The target was a Caulobacter toxin of the RelE/ParE family, part of a type II toxin-antitoxin system. Its binding site lay almost entirely on helices and mixed hydrophobic side chains with acidic ones.

Target sequence: MRARLVDLTPEAELDLYRLYDWLFERSPKAATRLVDTFERVFENLATASDRGRDLGEGLRELIVPFGERSYVVRYETTASQVLVARVWHGLEQR

Starting nanobody: EVQLVESGGGVVQPGGSLRLSCVASRINIRYNFFAWYRQTPGNQRDWLATINPDGKTSYADSVKGRFTVSRDNAKNTVYLQMNSLRPEDTALYYCRDLVPFYWGQGTLVTVSS

Structure prediction before any mutation:
Amino acid sequence: MRARLVDLTPEAELDLYRLYDWLFERSPKAATRLVDTFERVFENLATASDRGRDLGEGLRELIVPFGERSYVVRYETTASQVLVARVWHGLEQR
Amino acid sequence: EVQLVESGGGVVQPGGSLRLSCVASRINIRYNFFAWYRQTPGNQRDWLATINPDGKTSYADSVKGRFTVSRDNAKNTVYLQMNSLRPEDTALYYCRDLVPFYWGQGTLVTVSS
């Protein structure tokens, strides 16, 4: 199985900072776990990019459980790359 | 490629102090969250401290009051000041850019009597 390079768009990086910062203000420990969780999810996408729900045109969404909550990762795939486009809290309108 | 290089580890007696440095290249640390972790053999990396872009810090209970995270944006460097060191602080210490997920190679701290 060949691994794809996994990168984040500037928008996805800002999304992660916003989600982390919000959680950090409430629980720094939970915010740290959030970052650890996303690191593992993105590493997994390098070899399992078809996990997410197919939205067409190479675009997919993956639900990431986190305690009683969830997050949504929207990403694109090509033959050699996974590009994380956006990240939202599961209750956000997108 | 982004690189994070830790230094300042060494051998110190209980009650002593060390200052670790993490020099970043190919990123501007001004906009990023940085954290220090440590790891003992056979265990997962444990979070110790975080510093936000606005300078806000947070610490794990095991090190609060003894360790201080800081940064110097002009030197593109993050620091961990470790005081009142104990034998249980013996570990490999890592700095980490929280987004996007970069890790240093680690610097060894040994606290021995």

All structures and outcomes here came from computation, and none from measurement. Residues were numbered sequentially along each chain, not by an antibody scheme. Each trial mutated the incumbent, the best nanobody so far, and mutations were carried forward only if the variant ranked better.

Trial 1 combined p.Asn32Ile in CDR1, p.Asn52Phe in CDR2 and p.Arg96Tyr in CDR3. Asn32 had hydrogen-bonded to target Tyr17, Asn52 had rested against target Phe24, and Arg96 had formed salt bridges with target Asp36 and Glu39. The variant ranked worse and could not be placed reliably on the target. Losing the charge pairs was one plausible cause, but no mutation was isolated.

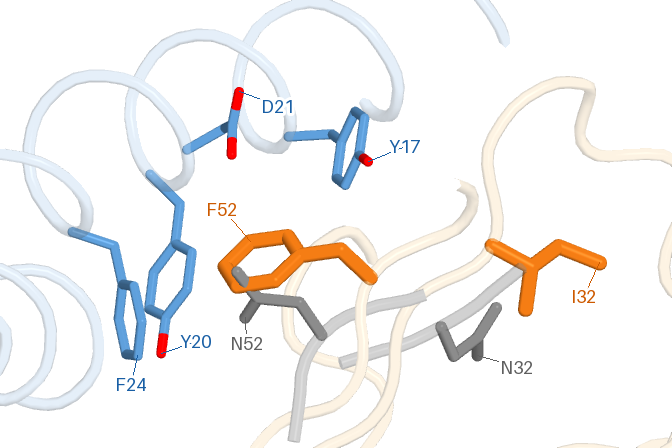
Mutations p.Asn52Phe and p.Asn32Ile are shown with old side chains in gray, new ones in orange, and target Tyr17, Tyr20, Asp21 and Phe24 in blue. Here and below, any dashes link polar atoms that lie close in one sampled model; only those that persist from model to model count as bonds in the text.

Trial 2 introduced p.Leu98Trp in CDR3, where leucine had packed against target Tyr20 and Val35. The mutation was predicted to be harmful. No dependable model of the complex emerged, possibly because the indole ring was too bulky for the space.

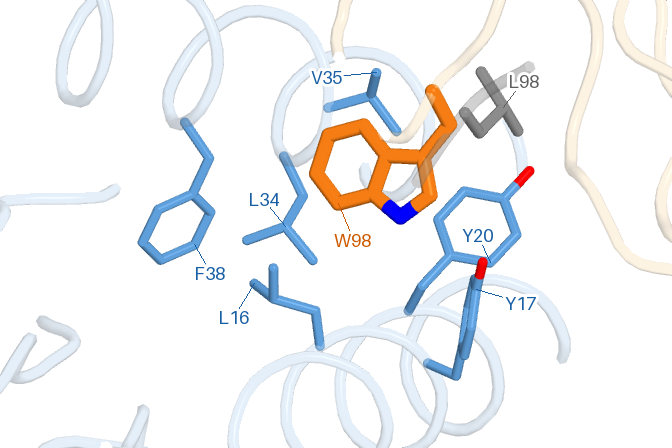
Mutation p.Leu98Trp is shown with target Tyr20, Val35 and Phe38.

Trial 3 paired p.Pro53Ser in CDR2 with p.Val99Ile in CDR3. Pro53 had made no consistent contact, whereas Val99 had touched target Glu13, Leu16 and Tyr17, with a backbone hydrogen bond to the last. Predicted affinity increased, and this variant became the incumbent. Ile99 kept those contacts, Ser53 found no steady partner, and binder Pro100 now met target Glu13. Isoleucine may have filled the space more fully, or serine may have relaxed its loop.

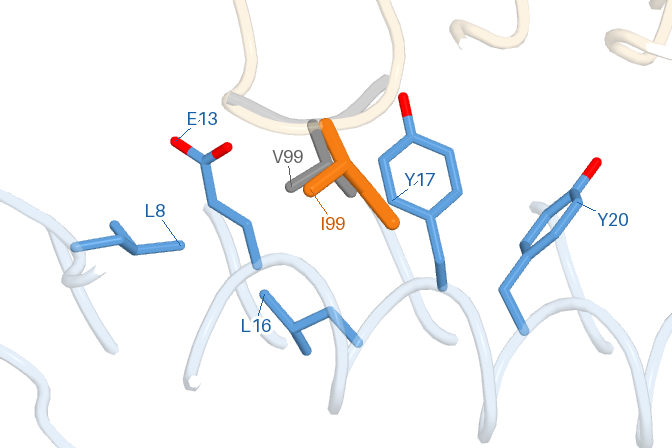
Mutation p.Val99Ile appears beside target Glu13, Leu16 and Tyr17.

Trial 4 applied p.Leu98Trp to the new incumbent, whose Leu98 still lay against target Tyr20 and Val35. The modelled interaction became far weaker. Placement was again uncertain, consistent with crowding by the larger side chain.

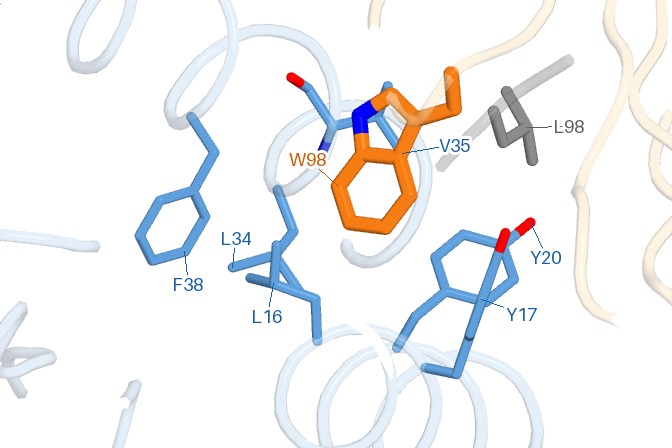
Mutation p.Leu98Trp is drawn among target Leu16, Tyr20 and Val35.

Trial 5 joined p.Phe33Val in CDR1 with p.Ile99Pro. Phe33 had covered target Tyr17, Tyr20 and Asp21, while Ile99 had supplied packing and the backbone bond to target Tyr17. The design ranked far worse, with no trustworthy bound structure. Valine offers less surface than phenylalanine, and proline constrains the backbone and lacks an amide hydrogen, so either could have been responsible.

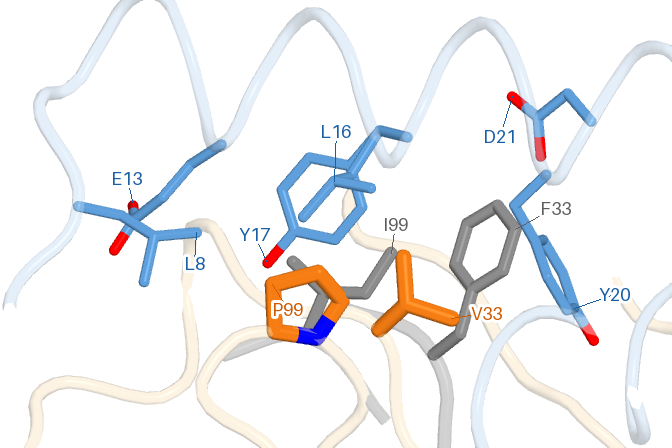
Mutations p.Ile99Pro and p.Phe33Val are shown with target Leu16, Tyr17, Tyr20 and Asp21.

Trial 6 made p.Arg96His and p.Phe101Tyr in CDR3. Arg96 had paired with target Asp36 and Glu39, and Phe101 had nestled among target Leu8, Val35, Phe38, Glu39 and Phe42. Predicted affinity decreased. His96 only grazed target Glu39, Tyr101 packed against target Phe42 alone, and Ile99 lost its backbone hydrogen bond. Short, mostly neutral histidine probably replaced arginine poorly, and the tyrosine hydroxyl may have been unwelcome in a largely nonpolar patch.

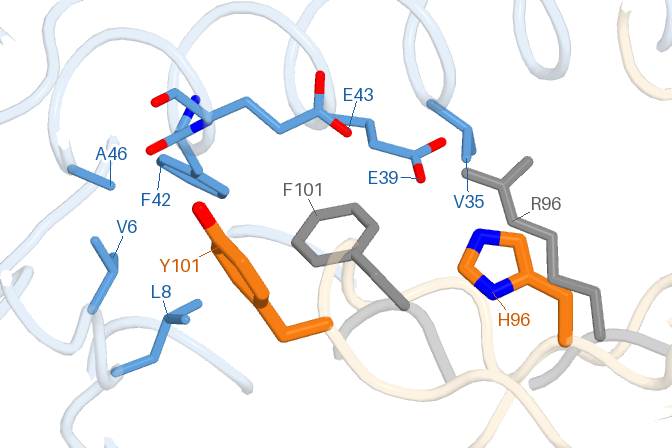
Mutations p.Phe101Tyr and p.Arg96His appear with target Val35, Glu39 and Phe42.

Trial 7 tested p.Tyr31Asn in CDR1, where tyrosine had only brushed target Tyr17. The mutation was predicted to be harmless but no improvement, and the incumbent stayed. Asparagine made the same faint contact, suggesting that the ring had contributed little.

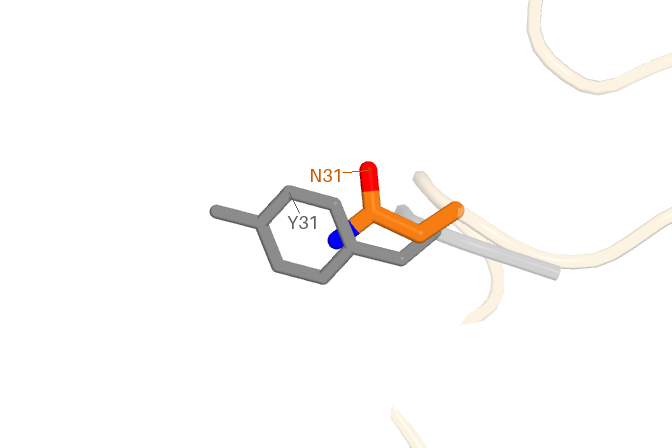
Mutation p.Tyr31Asn is shown with no target residue near enough to draw.

Trial 8 used p.Leu98Val at the contact with target Tyr20 and Val35. The variant ranked about the same and was not kept. Val98 retained both partners. Binder Thr50 gained target Phe24, Ile99 exchanged target Glu13 for Val35, and Phe101 lost target Leu8, shifts that apparently balanced out.

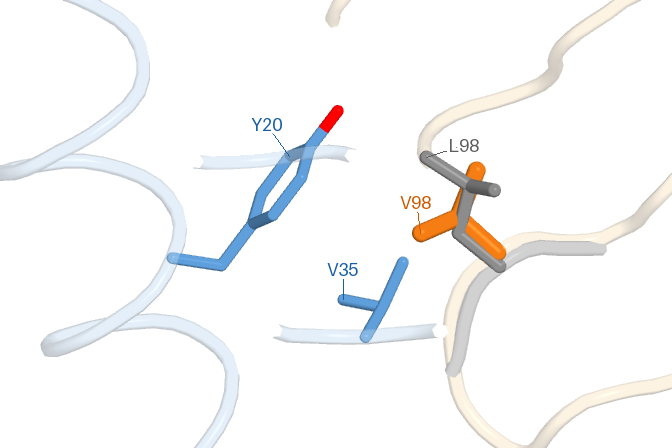
Mutation p.Leu98Val is drawn beside target Tyr20 and Val35.

Trial 9 introduced p.Phe101Asn, replacing the ring that had lain in the patch around target Phe38 and Phe42. Predicted affinity decreased sharply, and the complex could not be modelled with confidence. A small polar amide was probably a poor substitute for that hydrophobic surface.

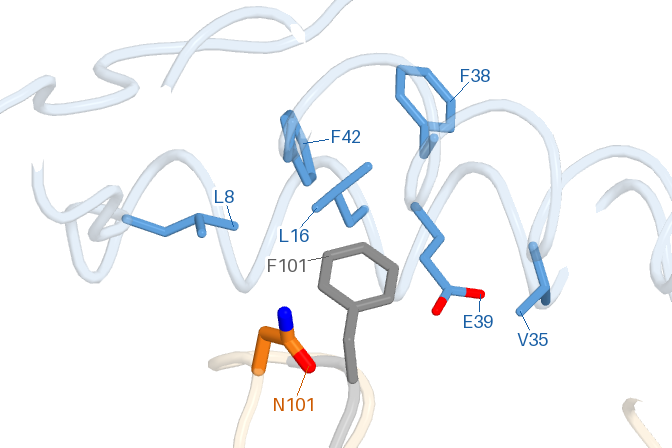
Mutation p.Phe101Asn appears among target Val35, Phe38, Glu39 and Phe42.

Trial 10 combined p.Asn52Pro and p.Arg96His, altering the contact with target Phe24 and the salt bridges to target Asp36 and Glu39. The pair was expected to hurt greatly. Pro52 had no steady partner, His96 merely skimmed target Val35 and Glu39, and hydrogen bonding to target Tyr17 passed from binder Asn32 to a backbone bond with Phe33. Lost charge pairing probably mattered, although proline could also have distorted CDR2.

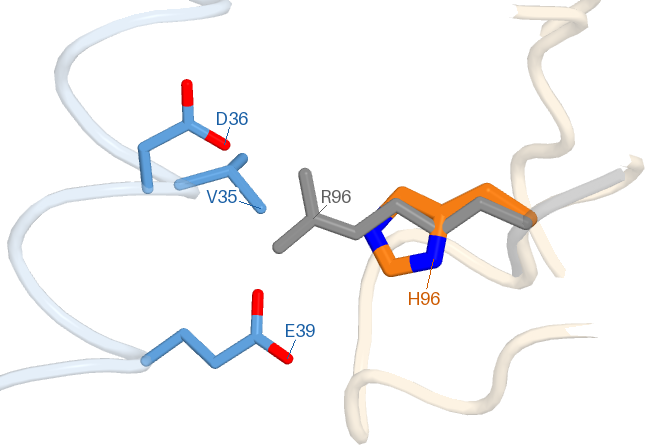
Mutation p.Arg96His is shown with target Val35, Asp36 and Glu39.

Trial 11 brought together p.Tyr31Asn, p.Asn32Ser and, in CDR3, p.Pro100Arg. Tyr31 had brushed target Tyr17, Asn32 had hydrogen-bonded to it, and Pro100 had touched target Glu13. The modelled interaction became stronger, and all three mutations entered the incumbent.

Arg100 added a salt bridge to target Glu13, while Asn31 and Ser32 scarcely reached target Tyr17. Binder Phe33 and Thr50 gained target Phe24, and Asn52 hydrogen-bonded to target Asp21. Meanwhile, binder Tyr37 lost its hydrogen bond to target Asp36, Leu98 its packing with target Tyr20, and Ile99 its backbone bond. The new charge pair was a plausible source of the gain, but it was never tested alone.

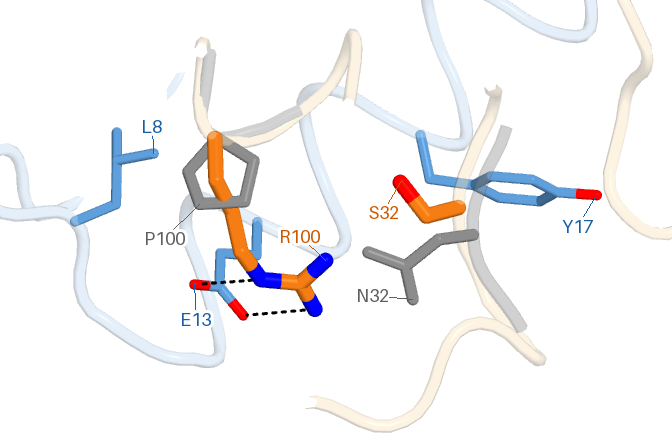
Mutations p.Pro100Arg and p.Asn32Ser are drawn with target Leu8, Glu13 and Tyr17.

Trial 12 made p.Phe101Gly, removing the side chain that had touched target Val35, Phe38, Glu39 and Phe42. The variant ranked worse. Glycine made no lasting contact, and binder Asp54 approached the similarly charged target Glu25. The vacated patch was the likeliest explanation.

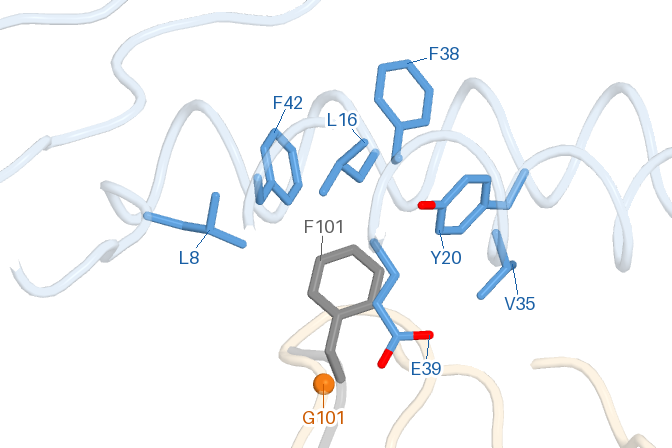
Mutation p.Phe101Gly appears with target Val35, Phe38, Glu39 and Phe42.

Trial 13 combined p.Asn31Val, p.Ile99Lys and p.Phe101Tyr. Asn31 had grazed target Tyr17, Ile99 had packed against target Glu13, Leu16, Tyr17 and Tyr20, and Phe101 had occupied its usual patch. The set was predicted to be very harmful and yielded no reliable complex. Putting a charge and a hydroxyl into hydrophobic contacts may have been costly, though their effects could not be separated.

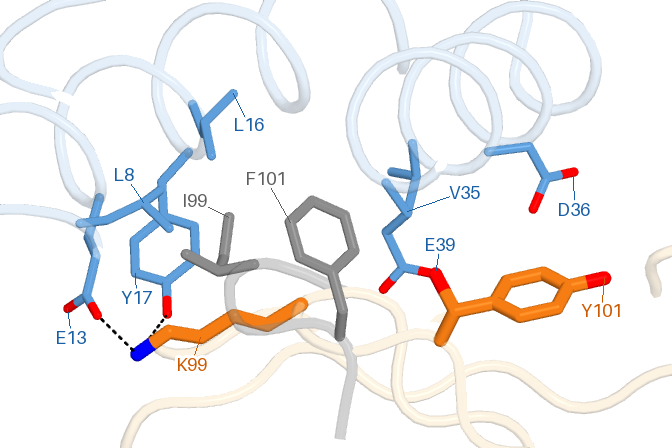
Mutations p.Phe101Tyr and p.Ile99Lys are shown with target Glu13, Leu16, Tyr17, Val35 and Glu39.

Trial 14 tested p.Ser58Gly in CDR2, where serine had rested on target Phe24 and Pro28. The mutation was expected to help and was carried forward. Gly58 hardly touched either residue, but binder Trp47, in the framework, gained packing against target Pro28 and Lys29. Removing a side chain may have let this larger neighbour settle closer.

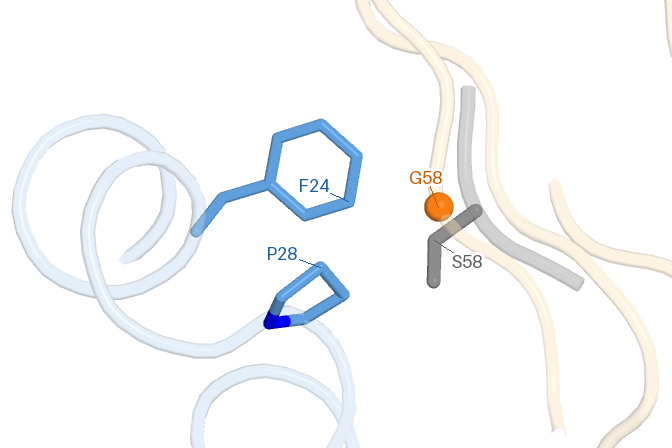
Mutation p.Ser58Gly is drawn beside target Phe24 and Pro28.

Trial 15 introduced p.Phe101Val at the contact with target Val35, Phe38, Glu39 and Phe42. The modelled interaction became much weaker. Of those partners only Glu39 remained, suggesting that short, branched valine could not reach the target's aromatic rings.

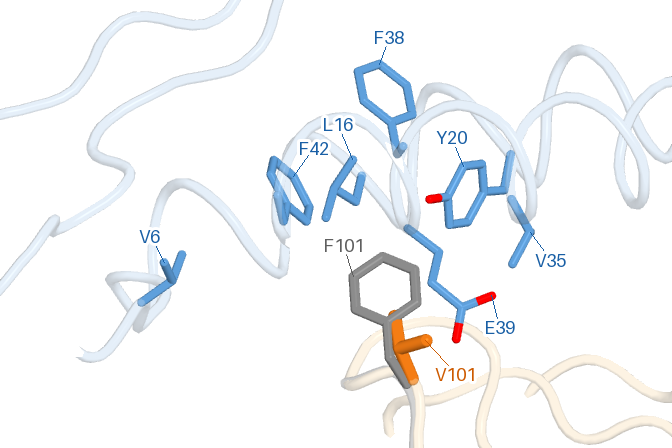
Mutation p.Phe101Val appears among target Val35, Phe38, Glu39 and Phe42.

Trial 16 replaced the same ring, in the same patch, through p.Phe101Met. Predicted affinity decreased. Methionine retained target Phe38, Glu39 and Phe42 but missed Val35. Binder Trp103 gained a hydrogen bond to target Glu39, while Arg100 lost its salt bridge. A flexible hydrophobic chain seemed only a partial substitute for a flat ring.

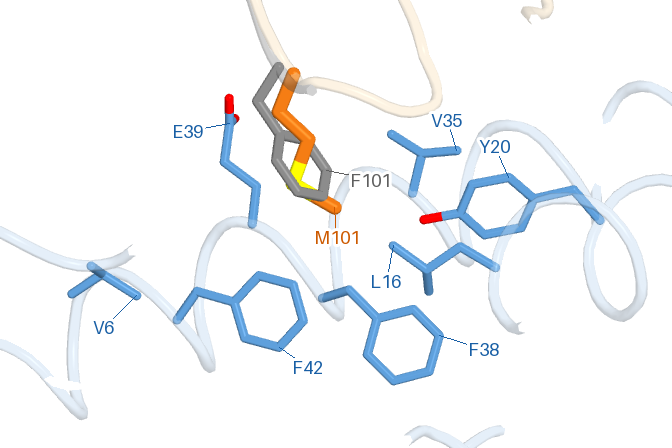
Mutation p.Phe101Met is shown with target Val35, Phe38, Glu39 and Phe42.

Trial 17 joined p.Asn31Thr, p.Phe33Val and p.Phe101Ser. Asn31 had skimmed target Tyr17, Phe33 had spanned target Tyr17, Tyr20, Asp21 and Phe24, and Phe101 had filled the patch around target Phe38. The design ranked worse.

Thr31 had no steady contact, Val33 kept only the two target tyrosines, and Ser101 formed a hydrogen bond to target Glu39 and a backbone bond to target Arg4. Binder Asn52 switched from target Asp21 to Tyr20, while binder Tyr37 and Leu98 regained their earlier contacts. These additions apparently did not repay the loss of aromatic packing.

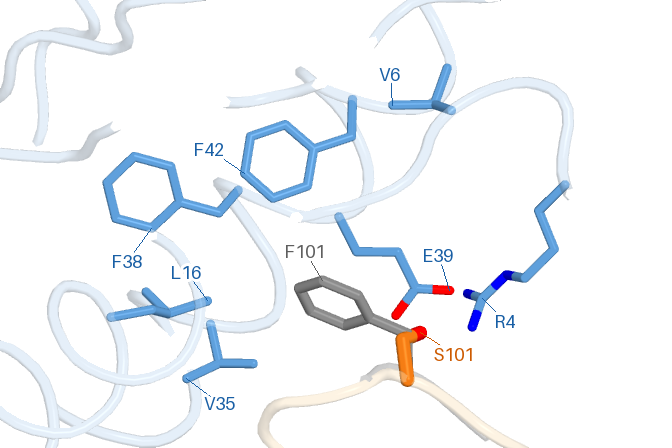
Mutation p.Phe101Ser is drawn with target Arg4, Phe38, Glu39 and Phe42.

Trial 18 paired p.Asn52Gln with p.Gly58Thr. Asn52 had hydrogen-bonded to target Asp21, and Gly58 had lightly touched target Phe24 and Pro28. The combination was expected to hurt. Gln52 lost the bond, and although Thr58 packed against target Pro28, binder Trp47 lost target Lys29. Either longer side chain may have disturbed the fit, outweighing new contacts from binder Leu98, Phe101 and Trp103.

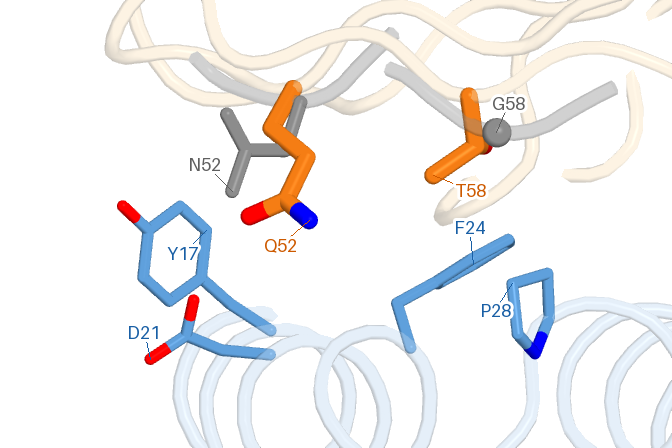
Mutations p.Asn52Gln and p.Gly58Thr appear with target Asp21, Phe24 and Pro28.

The best design was therefore the incumbent from trial 14, which ranked far better than the start. It carried p.Tyr31Asn, p.Asn32Ser, p.Pro53Ser, p.Ser58Gly, p.Val99Ile and p.Pro100Arg. In its confidently predicted interface, Ser53, initially without a partner, packed against and hydrogen-bonded to target Tyr17.

Final nanobody: EVQLVESGGGVVQPGGSLRLSCVASRINIRNSFFAWYRQTPGNQRDWLATINSDGKTGYADSVKGRFTVSRDNAKNTVYLQMNSLRPEDTALYYCRDLIRFYWGQGTLVTVSS

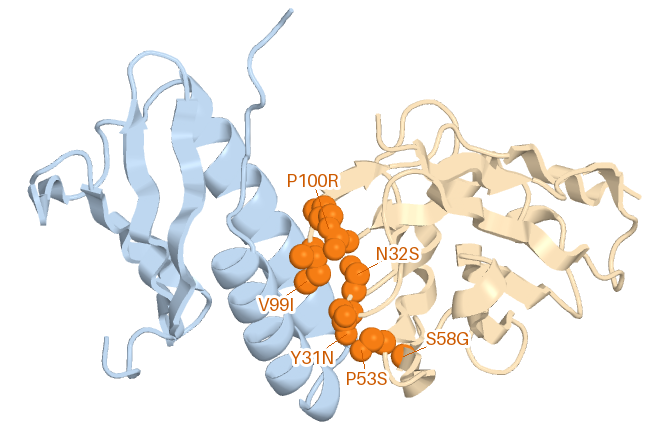
The final complex is shown with the target in pale blue, the binder in pale orange, and side chains that differ from the start as orange spheres.

Against this target, the predictions favored a hydrophobic centre flanked by positive charges. In the binder, that meant phenylalanine at 101 for the patch around target Phe38 and Phe42, leucine or valine at 98, and an aliphatic residue such as isoleucine at 99. They also favored Phe33 over the target's tyrosines, Arg96 facing target Asp36 and Glu39, and Arg100 facing target Glu13, although these positions, like 99, were changed only in combinations. In CDR2 they favored glycine at 58, apparently leaving room for Trp47, and the best design had small hydrogen-bonding residues at 52 and 53. They disfavored tryptophan at 98, every tested replacement of Phe101, and combinations that removed Arg96, shrank Phe33, replaced Asn52, or put proline or lysine at 99.